# A nanobody on the strands of an HPF/RaiA family protein

A surface built mainly from strands offers a binder little to wrap around. Small nonpolar side chains lie among charged and polar ones, and any backbone group that becomes buried needs a hydrogen-bond partner. The target here, an HPF/RaiA family ribosome-associated protein from Paraburkholderia, poses this problem to a nanobody (VHH). Nothing below is measured; all structures and effects are predicted.

Target sequence: MDIIYLGFSGSDSLEAEAAAQLIRLERYAAKVFGCKLAIGLTRTDRGDIRYDVSLDVLMAEDSATLIGHGQNESIELAIGSAFDAAERALQIEVFKARGRLR

Starting nanobody: QVQLVESGGGLVQPGGSLRLSCAASGIDFFPVNAGWYRQAPGKQRELVARSSWNGSTDYADSVKGRFTISRDNDKSTVYLQMNSLKPEDTAVYYCNIEEYYRGSTESEDSWGQGTQVTVSS

Structure prediction before any mutation:
């Protein structure tokens, strides 16, 4: 998985966190072509820090893309929320595919 | 090299609708900010709508509720659905793509050549 950092340089600990979150998607590996992850940091004049995360999950069939977004002051929660949203979208697509293949 | 091609402009009567498309080549649409700006004769270019990489959208007050931006990252395309068009919407509409350098706050803008939208009876 390629991780793109916006507004900061990332870290080895962030690489490890993203890798841990990818394990959640392994059960869907036959249907997933790949993932793209972007993580951005925003600072306000008052010193508030916010992380935004966008995750694109590239589906193997139909070239469809499922999207998860997360936003939090905690980087771990922002990443987790993006994966939560993407996993929910994957579960829906798997359910629809079962209905079509009957 | 990035190239942007706008389409969907034209002449419509007040109250009509148009859908603008901007197809990009030479760029990966993840992560980019994509948007539409417009410039009427004698005026400065102004933001109409922007779709940010993080999923948020932003609209000029004058178009809220009438215009809708959308995007398809797989097709490297951004759209603007314009409903309830008014003579005041007459302008050249420009596609903008803002691409960030990795590990940086710096970005690079790419612009289309523009498509004319004219709202007149």
């Amino acid at each position: 998985m390629d991780i793109i950092y916006l507004g900061f340089s990332g870290s080895d600990s962030l690489e490890a966190e993203a890798a841990a979150q990818l394990i959640r998607l392994e059960r869907y590996a036959a249907k997933v072509f790949g993932c793209k992850l972007a993580i951005g940091l925003t600072r306000t004049d008052r010193g508030d820090i916010r992380y935004d995360v966008s995750l694109d999950v590239l589906m193997a069939e139909d070239s469809a893309t499922l999207i998860g977004h997360g936003q939090n002051e905690s980087i771990e929660l922002a990443i987790g929320s993006a994966f939560d949203a993407a996993e929910r979208a994957l579960q829906i697509e798997v359910f629809k595919a079962r209905g079509r293949l009957r | 090299q990035v190239q942007l091609v706008e389409s969907g402009g034209g002449l419509v009567q007040p109250g009509g609708s148009l859908r603008l498309s901007c197809a990009a080549s030479g760029i990966d649409f993840f992560p980019v900010n994509a948007g539409w700006y417009r410039q009427a004769p004698g005026k400065q270019r102004e933001l109409v709508a922007r779709s940010s990489w993080n999923g948020s959208t932003d609209y000029a007050d004058s178009v809220k509720g009438r215009f809708t931006i959308s995007r398809d990252n797989d097709k490297s395309t951004v759209y603007l659905q314009m409903n309830s068009l008014k003579p005041e919407d007459t302008a050249v509409y420009y596609c903008n793509i803002e691409e960030y350098y990795r590990g940086s706050t710096e970005s690079e803008d790419s612009w289309g050549q523009g498509t004319q939208v004219t709202v007149s009876s």

Numbering is sequential along each chain and follows no antibody scheme. Each round mutates the nanobody and is compared with the reference, the best design so far.

## CDR3 and the target's N-terminal strand

Round 1 tests Y100I+R102K in CDR3, where Tyr100 packs on target Leu6 and Arg102 forms a salt bridge with target Asp2. By prediction, the pair appears neutral, and the reference stays. Ile100 still meets Leu6, while Lys102 rests on target Ile4 instead of pairing with Asp2, and binder Pro31 leaves target Ala38. Neither the aromatic ring nor the salt bridge seems essential.

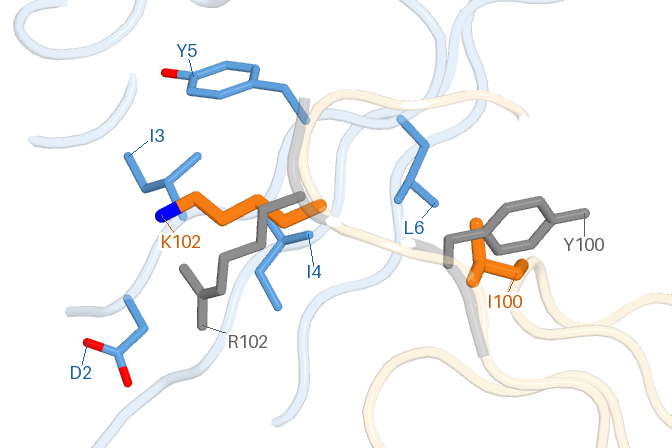
Y100I+R102K near target Asp2, Ile4 and Leu6, with old side chains gray, new ones orange and target residues blue. The close-ups each come from a single predicted structure, whose polar contacts are dashed; only those that persist from model to model count as bonds in the text.

Round 2 tests Y100M+T105S, replacing CDR3 residues that lie against target Leu6 and Gly7, respectively. As a result, predicted affinity increases, and both mutations enter the reference. Met100 keeps the Leu6 contact, while Ser105 only grazes Gly7. Flexible methionine may fit the leucine well, but neither mutation is tested alone.

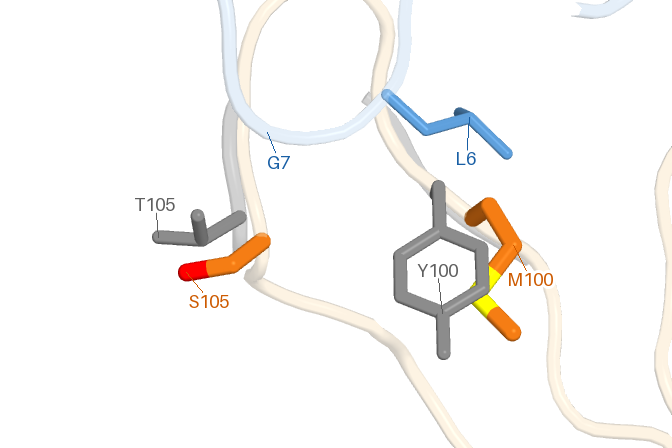
Y100M+T105S beside target Leu6 and Gly7.

## CDR1 and CDR2 on the sheet, CDR3 at its edge

Round 3 tests N54H in CDR2, where Asn54 packs on target Asp52 and hydrogen-bonds through its backbone to target His69. In this variant, computed recognition of the target is far poorer, so the reference stays. No reliable binding arrangement emerges. This polar spot probably suits a compact amide better than a bulkier ring.

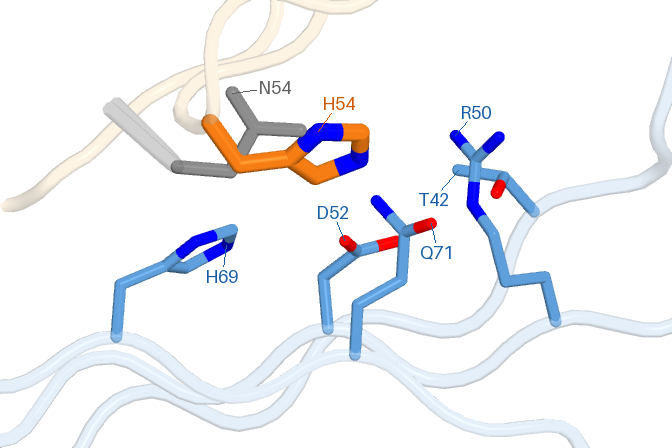
N54H near target Arg50, Asp52, His69 and Gln71.

Round 4 combines F30M+N54Q. Phe30 in CDR1 spreads over target Lys36, Leu37, Ala38, Ser54 and Asp56, while binder Asn54 adjoins target Asp52 and His69. With these mutations the nanobody is predicted to bind much more weakly, and both are dropped. Its placement becomes uncertain; losing the flat ring or lengthening the amide could each be responsible.

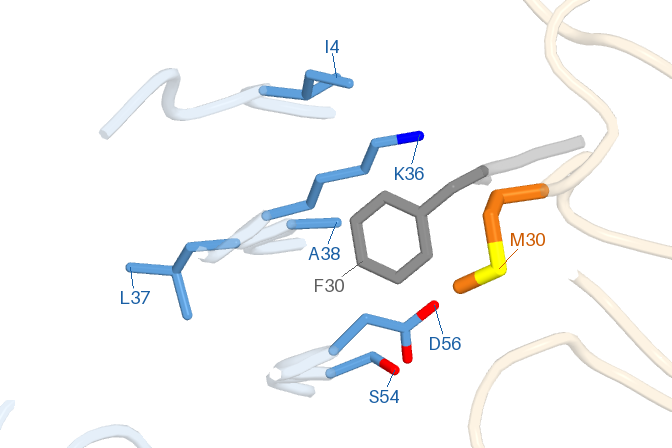
F30M laid onto the reference pose, by target Lys36, Ala38 and Asp56.

Round 5 tests S105A at the CDR3 serine that grazes target Gly7. The modeled complex suggests that binding does not change, and Ser105 stays. Alanine makes equally little contact, so the hydroxyl seems dispensable.

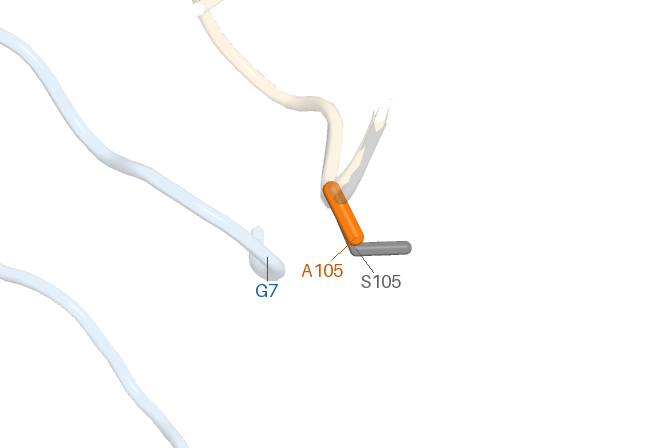
S105A beside target Gly7.

Round 6 combines W53F+S105L. Trp53 in CDR2 covers target Leu6, Ala38, Gly40, Asp52 and Ser54, with a backbone hydrogen bond to that serine; binder Ser105 skims target Gly7. In the prediction, the pair appears to compromise binding severely and is discarded. The model finds no dependable pose. Phenylalanine may cover too little of the shallow surface left by alanine and glycine, though Leu105 could also interfere.

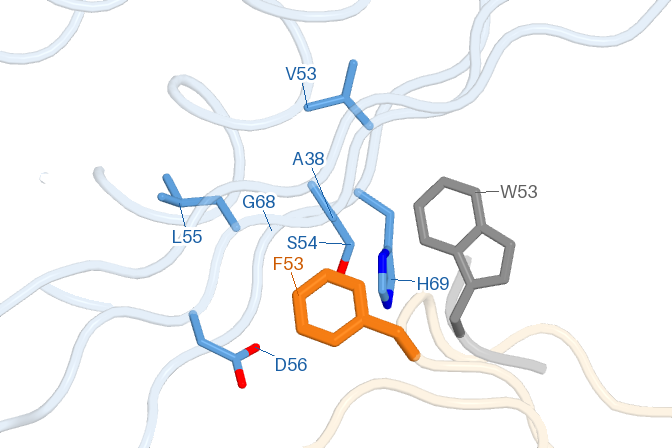
W53F laid onto the reference pose, by target Ala38, Ser54 and His69.

Round 7 tests P31I+Y101L. Pro31 in CDR1 contacts target Ile4, Leu6 and Ala38, whereas Tyr101 in CDR3 only brushes target Tyr5 and Leu6. Expected affinity rises, and both mutations are carried forward. Ile31 retains Ile4 and Leu6 but not Ala38, Leu101 remains peripheral, and binder Phe30 now reaches Ile4. Better nonpolar packing may outweigh the loss of hydrogen bonds from binder Trp53 to target Ser54 and from framework Asn73 to target Asp56. Neither mutation can take sole credit.

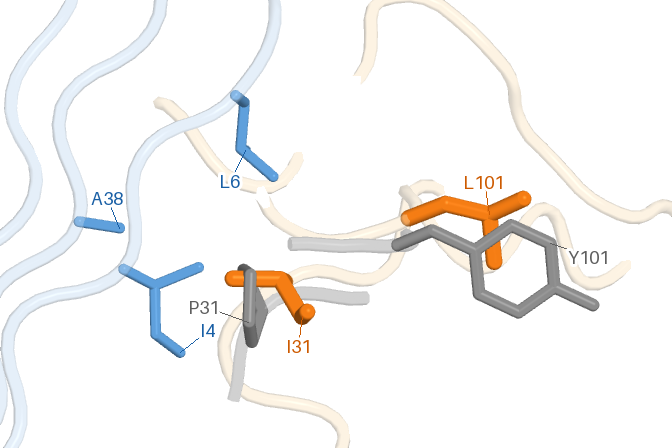
P31I+Y101L near target Ile4, Leu6 and Ala38.

Round 8 tests S105G, removing the side chain that skims target Gly7. Predicted recognition is intact, and the reference stays. Gly105 also makes little contact. Binder Gly103 gains a backbone hydrogen bond to target Phe8, while binder Ser104 loses its bond to Gly7 and binder Ile31 leaves target Leu6. These shifts may offset one another.

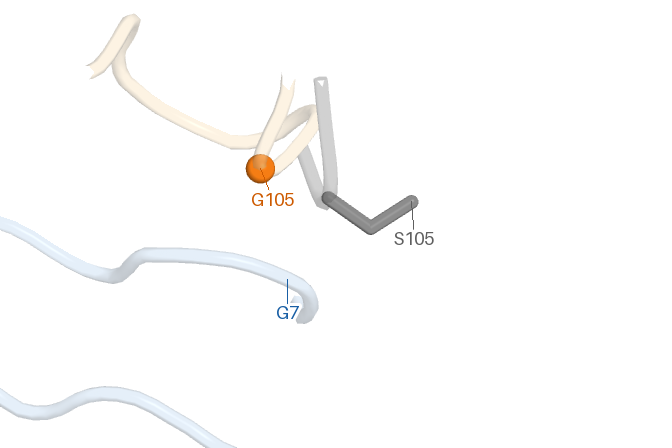
S105G beside target Gly7.

Round 9 combines F30L+N54Q. Binder Phe30 spans the target from Ile4 across Ala38 to Asp56, and binder Asn54 now hydrogen-bonds to target Asp52 as well as His69. The result is a far weaker predicted binder, which is set aside. It has no well-defined placement. Leucine lacks the ring's flat face, but Gln54, shared with round 4, could explain both outcomes.

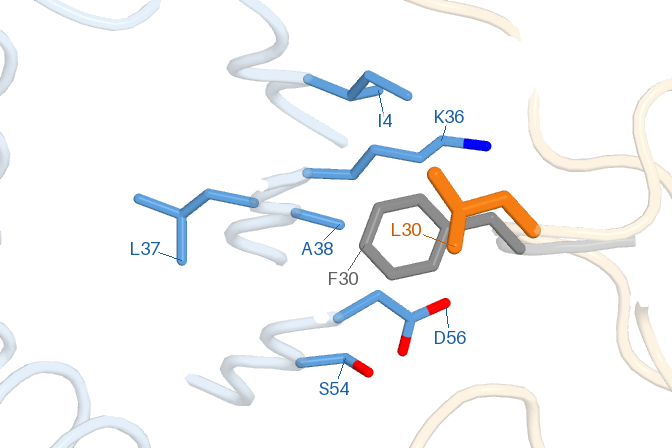
F30L laid onto the reference pose, by target Ile4, Lys36 and Ala38.

## The CDR3 backbone and the Trp53 patch

Round 10 tests G103L+S104W at CDR3 residues whose backbones hydrogen-bond to those of target Tyr5 and Gly7, respectively. The model suggests that binding loosens greatly, and neither mutation is kept. No trustworthy pose remains. Backbone pairing requires close approach, which large side chains plausibly obstruct.

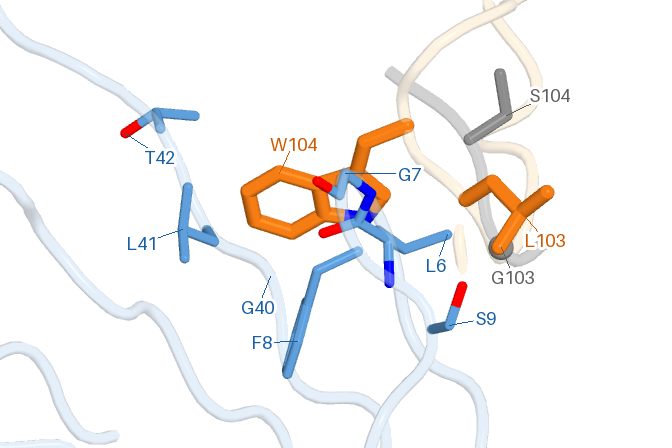
G103L+S104W laid onto the reference pose, by target Leu6, Gly7 and Phe8.

Round 11 combines W53M+R102M. Binder Trp53 covers the patch around target Ala38 and Gly40, and binder Arg102 by now rests on target Ile4. Computationally, the pair appears to damage binding badly, leaving the reference unchanged. The complex cannot be placed with confidence. As in round 6, a need for the broad indole ring is plausible, but the accompanying mutation prevents a firm conclusion.

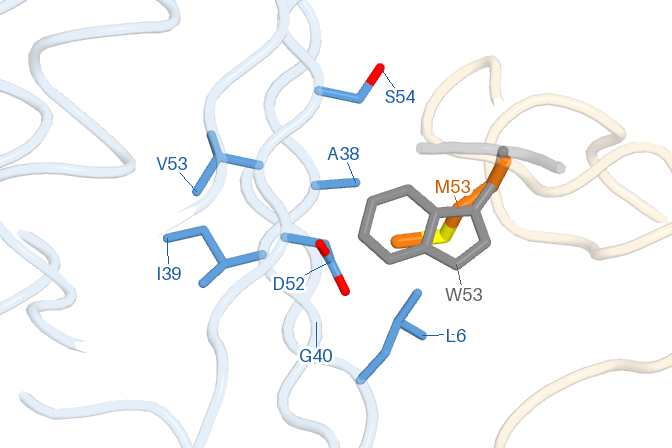
W53M near target Leu6, Ala38, Gly40 and Asp52.

Round 12 tests R102D+S104V, altering the binder's contact with target Ile4 and the residue paired with the backbone of target Gly7. Predicted affinity falls sharply, and both are dropped. Asp102 still meets Ile4 and hydrogen-bonds to the target Tyr5 backbone, but Val104 loses the Gly7 bond. Binder Phe30 leaves target Ser54, while framework Asp74 gains contacts with target Ala64 and the Thr65 backbone. Branched valine may distort the pairing, and aspartate may be repelled by target Asp2.

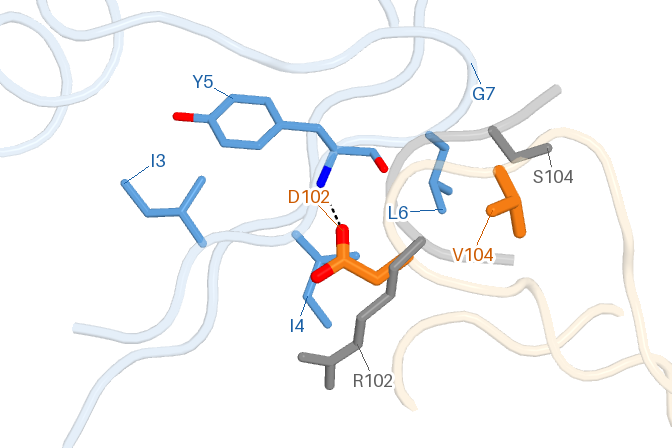
R102D+S104V along target Ile4, Tyr5 and Gly7.

## CDR1 and the neighboring loops

Round 13 combines F30Y+G103A, changing the binder ring that spans the sheet and the glycine paired with target Tyr5. Modeled recognition is much poorer, so the reference stays. Ala103 preserves the backbone bond, but Tyr30 touches only target Ile4 and Lys36. Binder Asp28 loses its salt bridge to Lys36, and binder Ile31 leaves target Leu6. The added hydroxyl may displace CDR1, although a cost from Ala103 is not excluded.

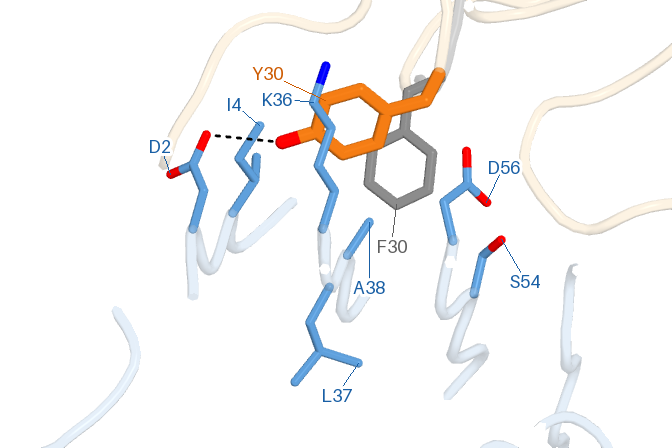
F30Y near target Ile4, Lys36, Ala38 and Asp56.

Round 14 tests F30V+L101M, replacing binder Phe30 on the sheet and Leu101, which brushes target Tyr5 and Leu6. The nanobody is expected to bind far more weakly, and the pair is discarded. Its pose is unresolved. Valine is probably too small to replace the ring's broad contact, though the effect of Met101 is not separated.

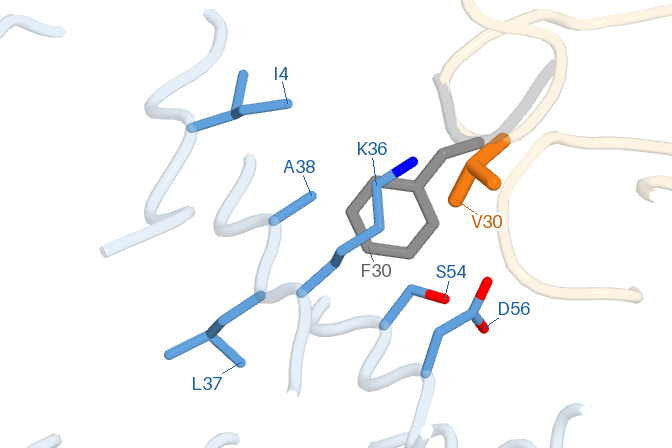
F30V laid onto the reference pose, by target Ile4, Lys36 and Ala38.

Round 15 tests V32A at a CDR1 residue with no persistent target contact. The modeled complex suggests tighter binding, and the variant becomes the reference. Ala32 makes no steady contact either, yet the hydrogen bonds from binder Trp53 to target Ser54 and from framework Asn73 to target Asp56 return. The effect is presumably indirect, with the smaller side chain letting nearby loops settle.

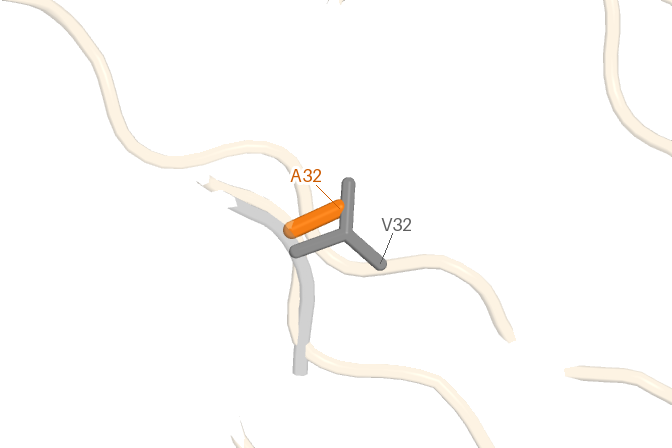
V32A, with no target residue close enough to be drawn.

Round 16 combines N54H+M100V, at binder residues that engage target Asp52 and His69, and target Leu6, respectively. By prediction, the pair appears to weaken binding greatly and is not kept. Val100 still meets Leu6. His54 keeps its packing and its His69 bond but loses the hydrogen bond to Asp52, and binder Trp53 loses its bond to target Ser54. Round 3 makes histidine the likelier cause.

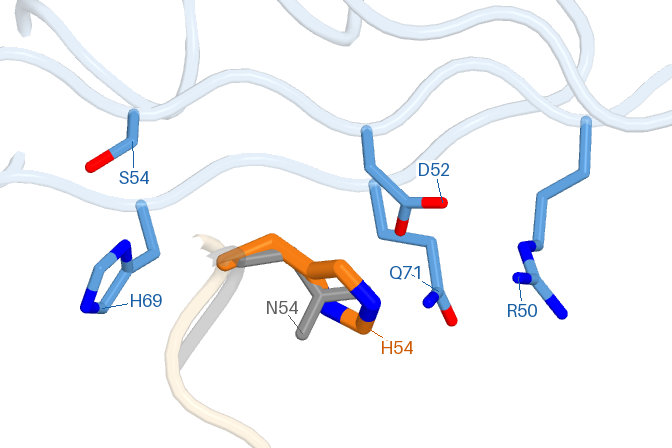
N54H near target Asp52, Ser54 and His69.

## What the target wants

The best design, from round 15, carries P31I+V32A+Y100M+Y101L+T105S. It is predicted to bind far better than the starting nanobody, with a confidently modeled interface.

Final nanobody: QVQLVESGGGLVQPGGSLRLSCAASGIDFFIANAGWYRQAPGKQRELVARSSWNGSTDYADSVKGRFTISRDNDKSTVYLQMNSLKPEDTAVYYCNIEEMLRGSSESEDSWGQGTQVTVSS

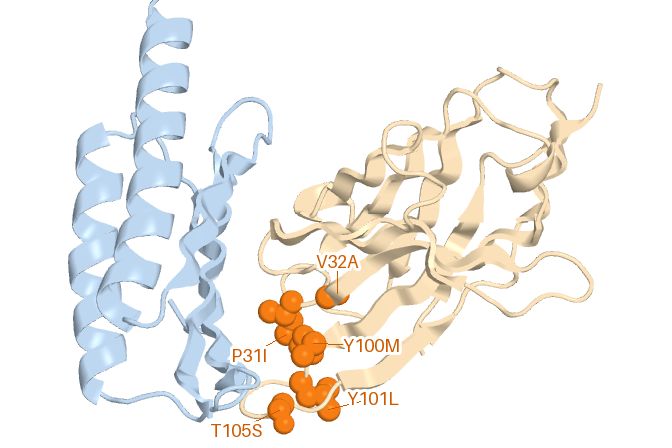
The final complex, with the target pale blue, the binder pale orange and side chains that differ from the start as orange spheres.

The predictions favor broad aromatic rings on the sheet, Phe30 and Trp53, with compact, polar Asn54 beside target Asp52 and His69. They favor nonpolar Ile31 and Met100 against target Leu6, and small Gly103 and Ser104 where CDR3 pairs with the target backbone. Framework Asn73 and Asp74 add hydrogen bonds to target Asp56 and Thr65.

Away from these contacts, alanine is preferred to valine at binder position 32, and position 105 accepts serine, alanine or glycine. Position 102 appears to tolerate either arginine or lysine.

The predictions argue most directly against histidine at binder position 54. Glutamine there, replacement of either aromatic ring, larger residues at 103 or 104, and aspartate at 102 also look unfavorable, although that evidence comes only from paired mutations.